Mutations in a minibinder against an MmcQ/YjbR family protein

The binder covers a patch of loops and strands where aromatic and other nonpolar side chains lie among charged residues and exposed backbone. This surface belongs to an MmcQ/YjbR family DNA-binding protein from an uncultured Acetatifactor species. The 78-residue minibinder meets it with helix 2, helix 3 and the loop between them.

Target sequence: MREKIFAYIEKKYKATPEYPWGEDDGAVLRHGDNRKWFALVMNIGRVKLGLAGEDRVDVINLKIDDMVFKDALMQDRGIFPAYHMNKEHWITVLLDGTVEEAKVCGLIDLSFEATASKKKRRRRDAN

Starting binder sequence: SVRDELEEIKRRGKEVMALVEAGETPPKVLIEAIWGLFSALQEADYGEEELALAEEVDRILNAALKEAIKKYREEQAQ

Computed backbone of the complex, before any changes:
Amino acid sequence: MREKIFAYIEKKYKATPEYPWGEDDGAVLRHGDNRKWFALVMNIGRVKLGLAGEDRVDVINLKIDDMVFKDALMQDRGIFPAYHMNKEHWITVLLDGTVEEAKVCGLIDLSFEATASKKKRRRRDAN
Amino acid sequence: SVRDELEEIKRRGKEVMALVEAGETPPKVLIEAIWGLFSALQEADYGEEELALAEEVDRILNAALKEAIKKYREEQAQ
């Protein structure tokens, strides 16, 4: 599923994965303008999520601004409190098919919006 | 201010990198600290005026994490 997710992101957002710590240590997807991460893709042991088995699994970390919605999402199979990232605002989603690809893409869209540069009406250059 | 937030993250990132290089703190502890600093960076509400500073902070944290992971793996190989 990782490859399909990267293809989705490249097609829709024109972003490609970056590997700042080495190709085995995580892929970062960033906005071009503010350089914030909107997705972090990793391969981790299932045990890191409290799951049975010794296998590794691909996951994606995403920012969800709405705390009520985030808490609701974490009731779903394959969605967890963030691994590494701030658990208040980030979630970890399995990329093994537990969560439908279309749902993963929708969550990516929300994370992209949550991390985008936003011009606020009160933000003024003269101030 | 957001600039003060970014400067604090930068200062902490440099401190963590120094600890990684010193080799007296377990790398696993430093890895978790660095992830906390990355989270703070991603959540800071910075704009155009702070972009250069934010990118500097990002580079410092990337270097620290890369080195901490290397040290962690060296420990696991013993």
């Amino acid at each position: 599923m990782r490859e399909k997710i990267f293809a989705y992101i490249e097609k829709k957002y024109k972003a490609t994965p970056e590997y700042p710590w080495g190709e085995d240590d995580g892929a970062v997807l960033r906005h071009g303008d503010n350089r914030k991460w909107f997705a972090l893709v990793m391969n981790i042991g299932r045990v890191k999520l409290g799951l049975a088995g010794e296998d590794r699994v691909d996951v994606i970390n995403l920012k969800i601004d709405d705390m009520v919605f985030k808490d609701a999402l974490m009731q779903d199979r394959g969605i967890f409190p963030a691994y590494h990232m701030n658990k208040e605002h980030w979630i970890t989603v399995l990329l093994d098919g537990t969560v439908e690809e279309a749902k993963v893409c929708g969550l990516i869209d929300l994370s992209f919006e949550a991390t985008a540069s936003k011009k606020k009406r009160r933000r003024r250059d003269a101030n | 201010s957001v600039r003060d937030e970014l400067e604090e993250i930068k200062r902490r990132g440099k401190e963590v990198m120094a600890l990684v290089e010193a080799g007296e703190t377990p790398p696993k502890v430093l890895i978790e600290a660095i992830w906390g600093l990355f989270s703070a960076l991603q959540e800071a509400d910075y704009g155009e005026e702070e972009l250069a500073l934010a990118e500097e902070v990002d580079r410092i944290l990337n270097a620290a994490l890369k080195e901490a992971i290397k040290k962690y793996r060296e420990e696991q190989a013993q």

The structures and effects on binding described here are computed, so they are plausible estimates and not measurements. All mutations are in the binder. Each design is made from and compared with the current lead, initially the starting sequence.

1. What does p.Trp35Asn/p.Ser39Trp do in helix 2? It is predicted to destabilize the complex greatly. In the current lead, Trp35 nestles among target Trp21, Trp37, Leu40, Met42, His84 and Met85 and hydrogen-bonds to that histidine, while Ser39 bonds to the backbone of target Asn86. The variant cannot be placed reliably, and the two mutations' effects cannot be separated.

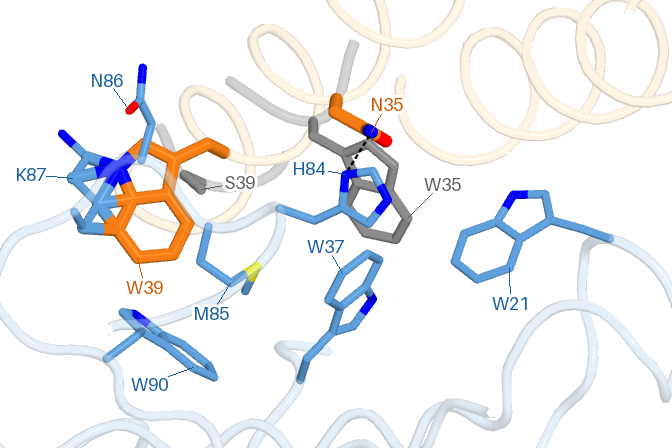
The p.Trp35Asn/p.Ser39Trp sites near target Trp37, His84 and Asn86, with old side chains gray, new ones orange and target residues blue. Throughout, dashed lines are the polar contacts of just the one model drawn; the description keeps to bonds found in a majority of the models.

2. How does p.Trp35His/p.Tyr46Ala fare? It underperforms severely in silico, with no dependable binding arrangement. Histidine is aromatic but offers less surface than tryptophan. Alanine removes the loop ring that rests on target Lys36 and hydrogen-bonds to the backbone of target Asn34. Either loss could contribute.

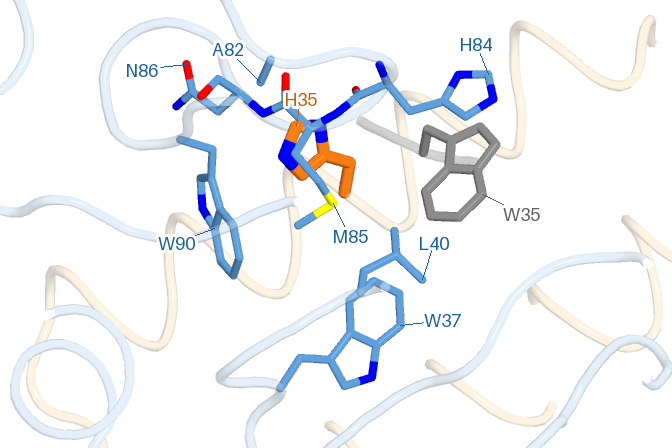
The p.Trp35His mutation, overlaid on the earlier design's pose, near target Trp37, Leu40 and His84.

3. What follows from p.Leu41Met/p.Gly47Asn/p.Glu55Leu? The predicted effect is neutral, and the current lead stays. Binder position 41 still only grazes target Lys36, position 47 makes no lasting contact, and Leu55 lies against target Arg35 as glutamate did. Binder Glu43 gains a hydrogen bond to target His89 without evident net benefit.

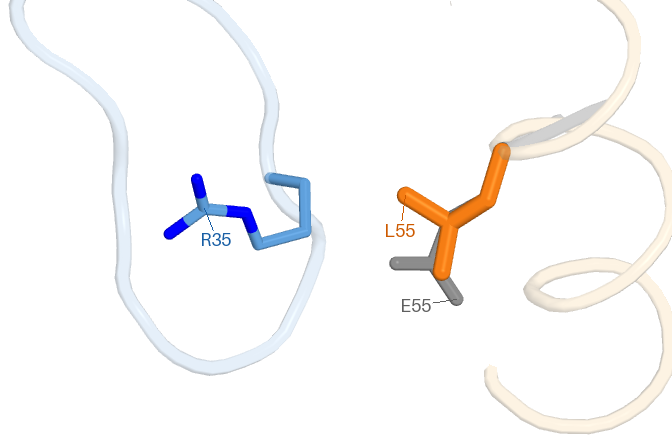
The p.Glu55Leu mutation beside target Arg35.

4. What is the effect of p.Phe38Leu in helix 2? It is computed to be favorable, and this design becomes the current lead. Phenylalanine touches target Trp21 and Trp37, whereas leucine keeps only the latter. Elsewhere, binder Ser39 now meets target Met85, Asn62 rests on target Trp21, and Glu43 hydrogen-bonds to target His89. The smaller side chain may let its neighbors settle closer.

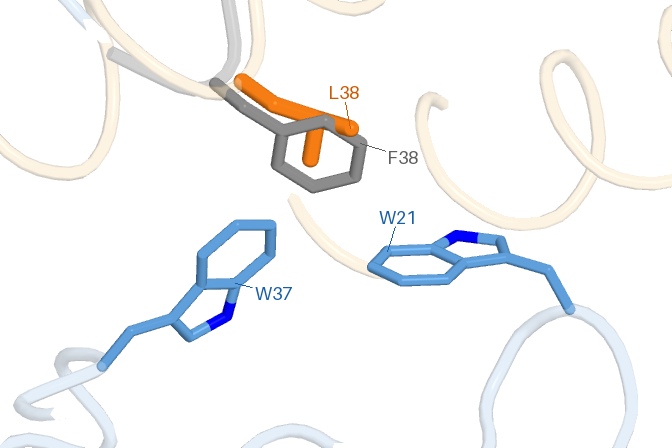
The p.Phe38Leu mutation with target Trp21 and Trp37.

5. How does the complex respond to p.Trp35Asn/p.Tyr46Trp? The pair is expected to reduce affinity sharply. Trp46 preserves tyrosine's contacts, but Asn35 merely brushes target His84. Binder Ser39 and Gln42 also lose target Met85, and Glu43 loses its bond to target His89. The missing bulk at position 35 is the likelier cause.

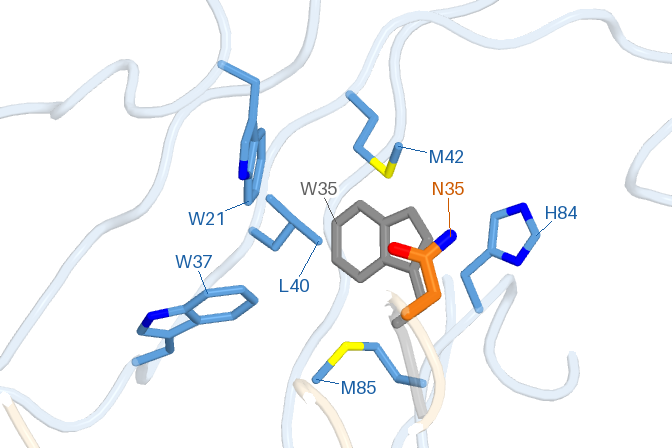
The p.Trp35Asn mutation among target Trp21, Trp37, His84 and Met85.

6. What happens with p.Gln42Tyr/p.Leu51Asn? The predicted effect is strongly negative. Gln42 hydrogen-bonds to the backbone of target Trp37 and, through its own backbone, to target Lys36. Tyrosine touches both and bonds to the tryptophan differently, but gives up those backbone bonds and target Met85. Asn51 adds a bond to the backbone of target Asp33, apparently too little compensation.

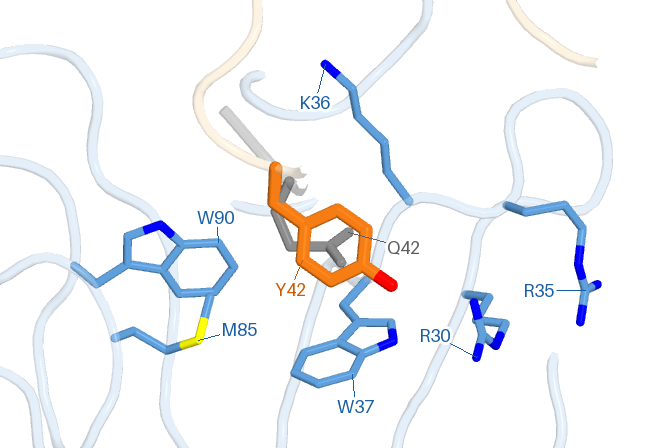
The p.Gln42Tyr mutation near target Lys36, Trp37 and Met85.

7. Where does p.Val2Ala/p.Tyr46Phe stand? It outperforms the current lead in silico, and both mutations carry forward. Position 2, in helix 1, has no lasting target contact. Phe46 stays against target Lys36 but lacks the hydroxyl for bonding to the backbone of target Asn34. That bond seems dispensable, although the contacts do not explain the gain or assign it to either mutation.

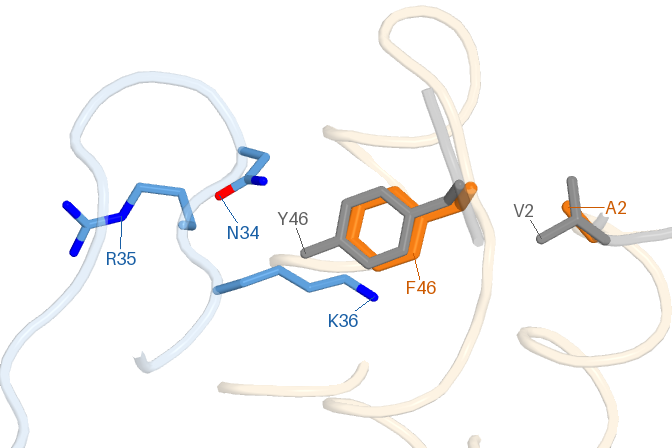
The p.Val2Ala/p.Tyr46Phe mutations, shown with target Asn34, Arg35 and Lys36.

8. What does p.Leu41Phe do in helix 2? It is computed to be unfavorable. Either side chain only skims target Lys36, yet binder Leu51 and Glu55 both lose contact with target Arg35. The larger ring may act indirectly by nudging helix 3.

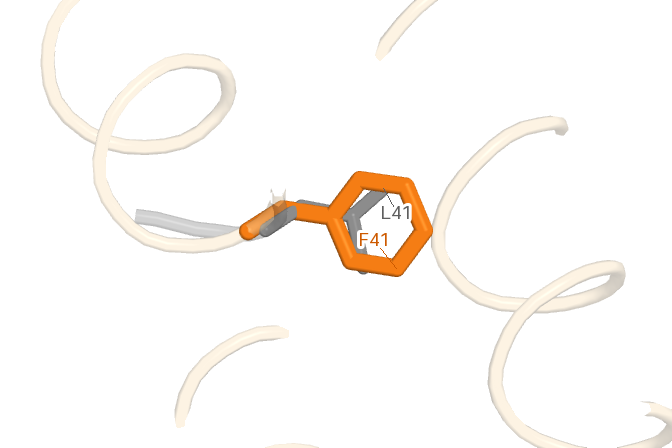
The p.Leu41Phe mutation, with no target residue near enough to draw.

9. How does p.Arg73Lys compare? Predicted affinity is essentially unchanged, so arginine stays. Both residues form a salt bridge from helix 3 to target Asp25, suggesting that either positive side chain serves here.

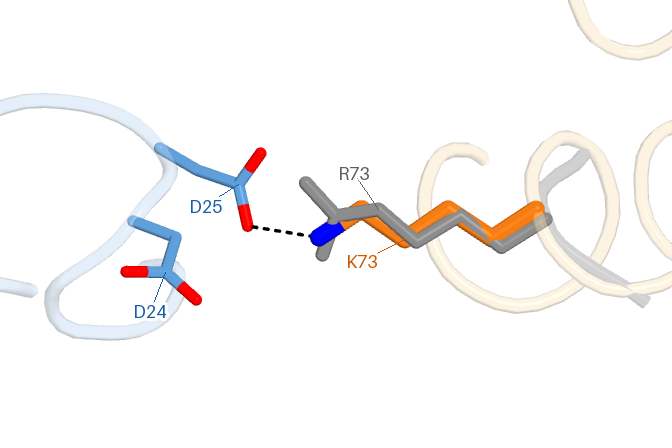
The p.Arg73Lys mutation beside target Asp24 and Asp25.

10. What comes of p.Gln42Lys? It is predicted to destabilize the complex severely, leaving no trustworthy placement of the binder. Glutamine's neutral amide can both donate and accept hydrogen bonds, which suits the backbone of target Trp37. Lysine only donates and brings positive charge near target Lys36. Together with design 6, this suggests a specific need for the amide's geometry.

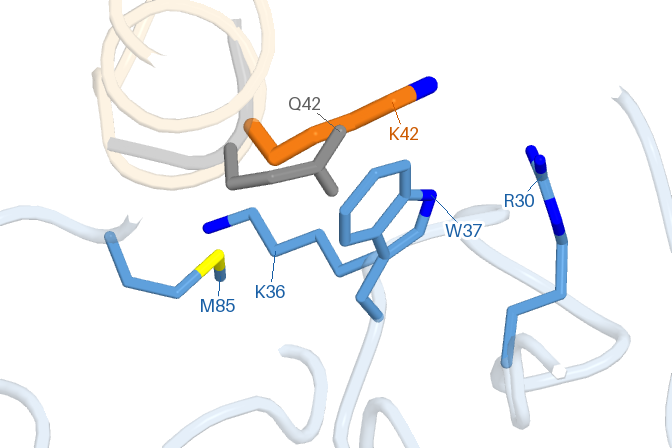
The p.Gln42Lys mutation with target Arg30, Lys36, Trp37 and Met85.

11. How does p.Trp35Gln/p.Glu43Leu/p.Asp45Glu perform? It is computed to be highly unfavorable. In the current lead, Glu43 pairs with target Lys63 and hydrogen-bonds to target Trp90, while Asp45 pairs with target Lys118. Leucine cannot make such polar contacts, and glutamine lacks the broad ring of binder Trp35. With no reliable structure for the variant, each mutation's share is uncertain.

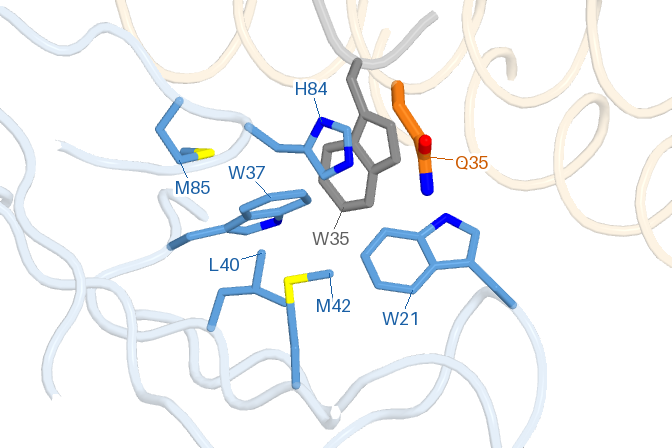
The p.Trp35Gln mutation among target Trp21, Trp37, Leu40 and His84.

12. What results from p.Trp35Leu/p.Asp45Gln? It is expected to reduce affinity greatly. Leu35 reaches only target His84, and neutral Gln45 forfeits the salt bridge to target Lys118. Binder Ser39 also loses its bond to target Asn86. Nonpolar character alone seems insufficient at position 35, though the lost charge may matter too.

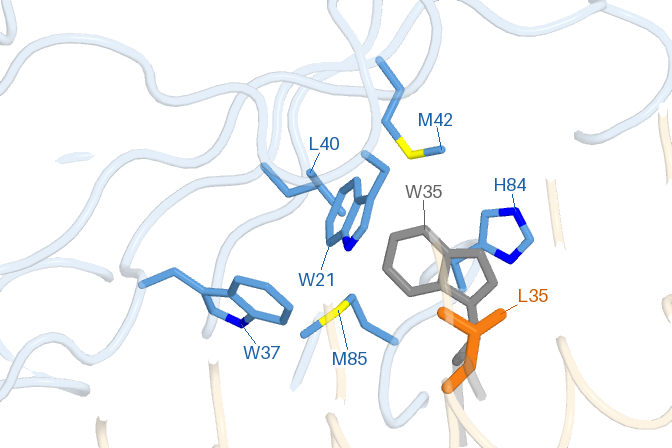
The p.Trp35Leu mutation near target Trp37, Leu40, Met42 and His84.

13. What is the outcome of p.Glu48Asp in helix 3? It performs about as well as the current lead in silico and is not adopted at this step. The shorter aspartate loses glutamate's salt bridge to target Lys119, so that pairing probably contributes little.

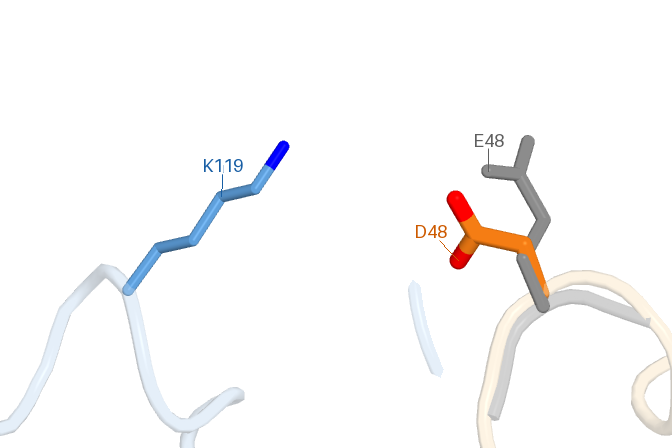
The p.Glu48Asp mutation with target Lys119.

14. How does p.Ser39Asn/p.Glu48Asp/p.Asp58Gln fare? It is predicted to stabilize the complex and becomes the current lead. Asn39 keeps serine's bond to the backbone of target Asn86 and also reaches that of target His84. Gln58 trades a salt bridge with target Arg30 for packing and hydrogen bonding with target Trp37, while binder Glu55 takes over the arginine. Asp48, neutral alone, again makes no lasting contact, so the gain plausibly comes from one or both new amides.

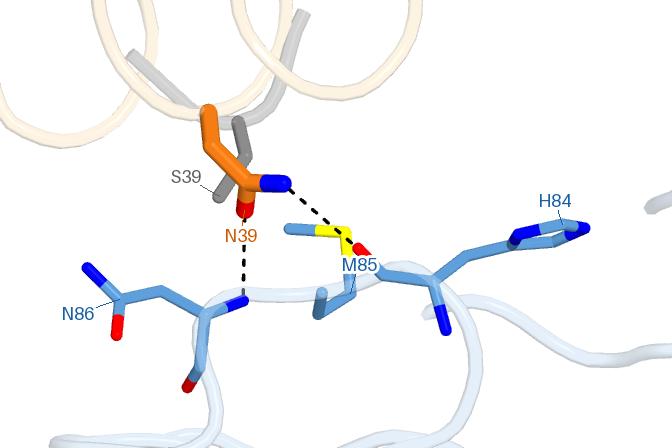
The p.Ser39Asn mutation beside target His84, Met85 and Asn86.

15. What does p.Ala44Arg/p.Asn62Val/p.Leu65Ala bring? The predicted effect is negative and large. Arg44 retains the bond from its backbone to target Lys36. Val62 still touches target Pro20 and Trp21 but cannot hydrogen-bond to the latter, which Ala65 scarcely reaches. Binder Gln58 also loses its bond to target Trp37. A looser hold by helix 3 is a reasonable explanation.

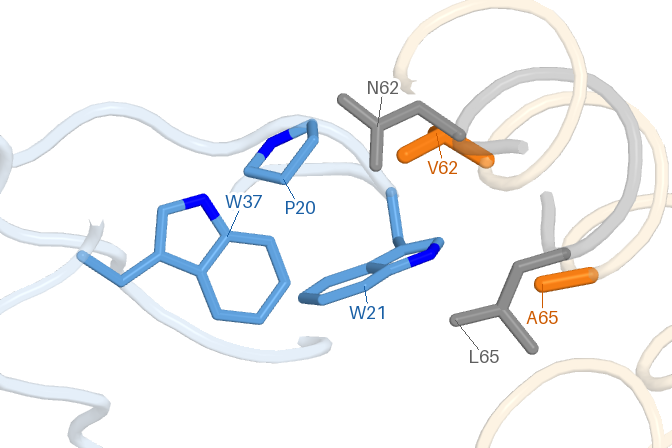
The p.Asn62Val/p.Leu65Ala mutations near target Pro20, Trp21 and Trp37.

16. Where does p.Asp48Glu/p.Leu65Ile rank? It underperforms the current lead in silico. Position 48 has no persistent contact either way, and Ile65 still lies against target Trp21, so the contacts show no clear cause. Since the opposite exchange at position 48 is neutral in design 13, suspicion falls on isoleucine, whose branching near the backbone suits helices less well.

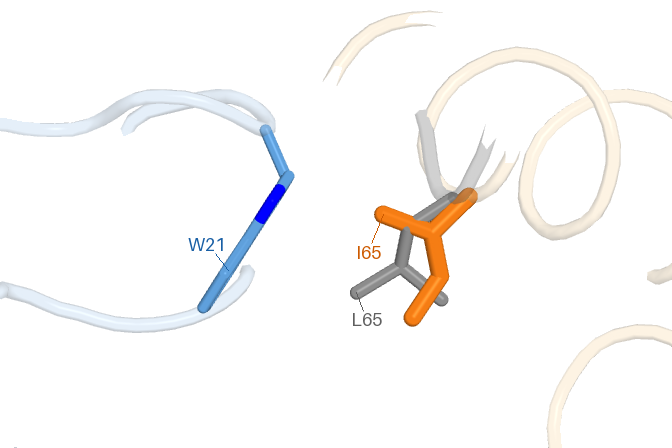
The p.Leu65Ile mutation beside target Trp21.

17. What happens with p.Leu51Lys/p.Glu55Asp in helix 3? It is computed to be unfavorable. Lys51 exchanges packing against target Asn34 and Arg35 for a hydrogen bond to the backbone of target Asp33. Asp55 loses the salt bridge to target Arg30 and hardly reaches target Arg35. Poorer coverage of this target loop and the shorter acid may both matter.

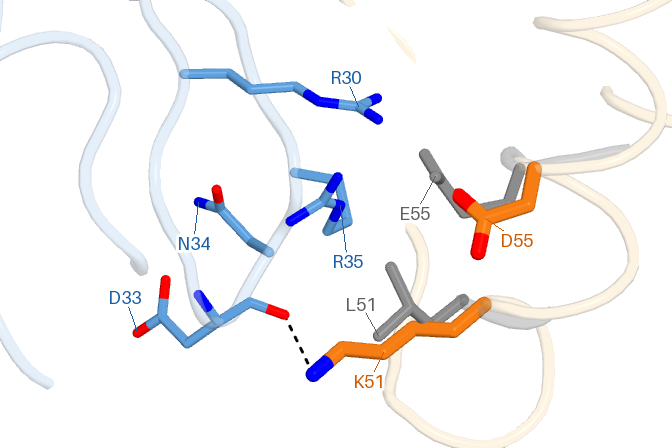
The p.Leu51Lys/p.Glu55Asp mutations with target Arg30, Asp33, Asn34 and Arg35.

18. How does the complex respond to p.Asp45Glu/p.Asn62Phe? The pair is expected to reduce affinity steeply. Glu45 maintains the salt bridge to target Lys118. Phe62 gains contact with target Trp37 but loses the hydrogen bond to target Trp21. Meanwhile binder Trp35 parts from target Trp37, and Glu55 from target Arg30, suggesting that the new ring displaces its neighbors.

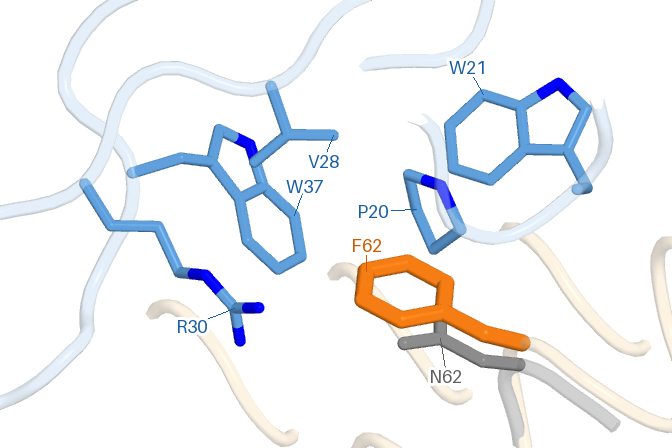
The p.Asn62Phe mutation among target Pro20, Trp21, Arg30 and Trp37.

19. What is the effect of p.Asp45Gln/p.Asn62Phe/p.Lys66Gln? It is predicted to destabilize the complex greatly. Gln45 loses the salt bridge to target Lys118, Gln66 rests on target Trp21 as lysine did, and Phe62 is accompanied by the same rearrangement as in design 18. The shared phenylalanine is the likeliest cause, though it is never tested alone.

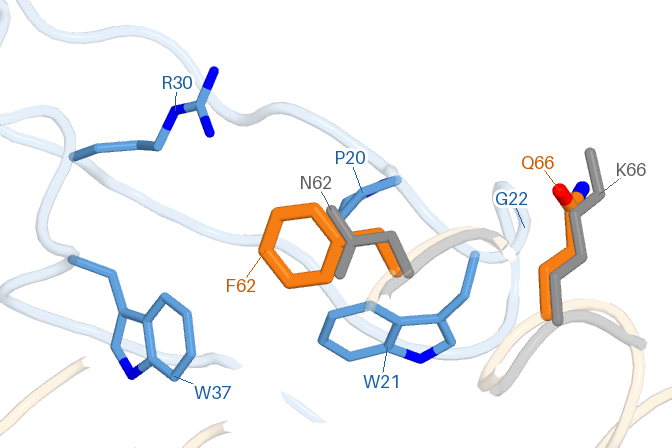
The p.Asn62Phe/p.Lys66Gln mutations near target Pro20, Trp21 and Trp37.

The best overall is design 14, which far outperforms the start in silico and has a confidently predicted interface. It carries p.Val2Ala/p.Phe38Leu/p.Ser39Asn/p.Tyr46Phe/p.Glu48Asp/p.Asp58Gln.

Final binder sequence: SARDELEEIKRRGKEVMALVEAGETPPKVLIEAIWGLLNALQEADFGDEELALAEEVQRILNAALKEAIKKYREEQAQ

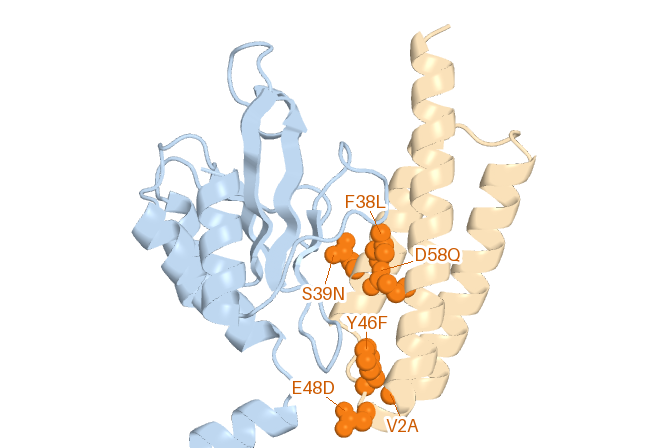
The whole final complex, with the target pale blue, the binder pale orange and side chains that differ from the start as orange spheres.

The predictions favor a binder that covers the target's nonpolar patch and surrounds it with well-placed amides. On helix 2, that means tryptophan at 35 against target Trp21, Trp37, Leu40, His84 and Met85, leucine in preference to phenylalanine at 38, and glutamine at 42 bonding to target backbone. Asn39 and, on helix 3, Gln58 are favored as part of a combination. Binder Asn62 and Leu65 hold target Trp21, while Phe46 and Leu51 cover the target loop from Asn34 to Lys36.

Around this core, the modelled binder sets acids at 43, 45 and 55 against target Lys63, Lys118 and Arg30, respectively, and arginine or lysine at 73 against target Asp25. The predictions argue against tyrosine or lysine at binder position 42 and phenylalanine at 41. On the less direct evidence of combined mutations, they also disfavor smaller residues at 35, nonpolar residues at 62, alanine or isoleucine at 65, and lysine at 51 paired with aspartate at 55.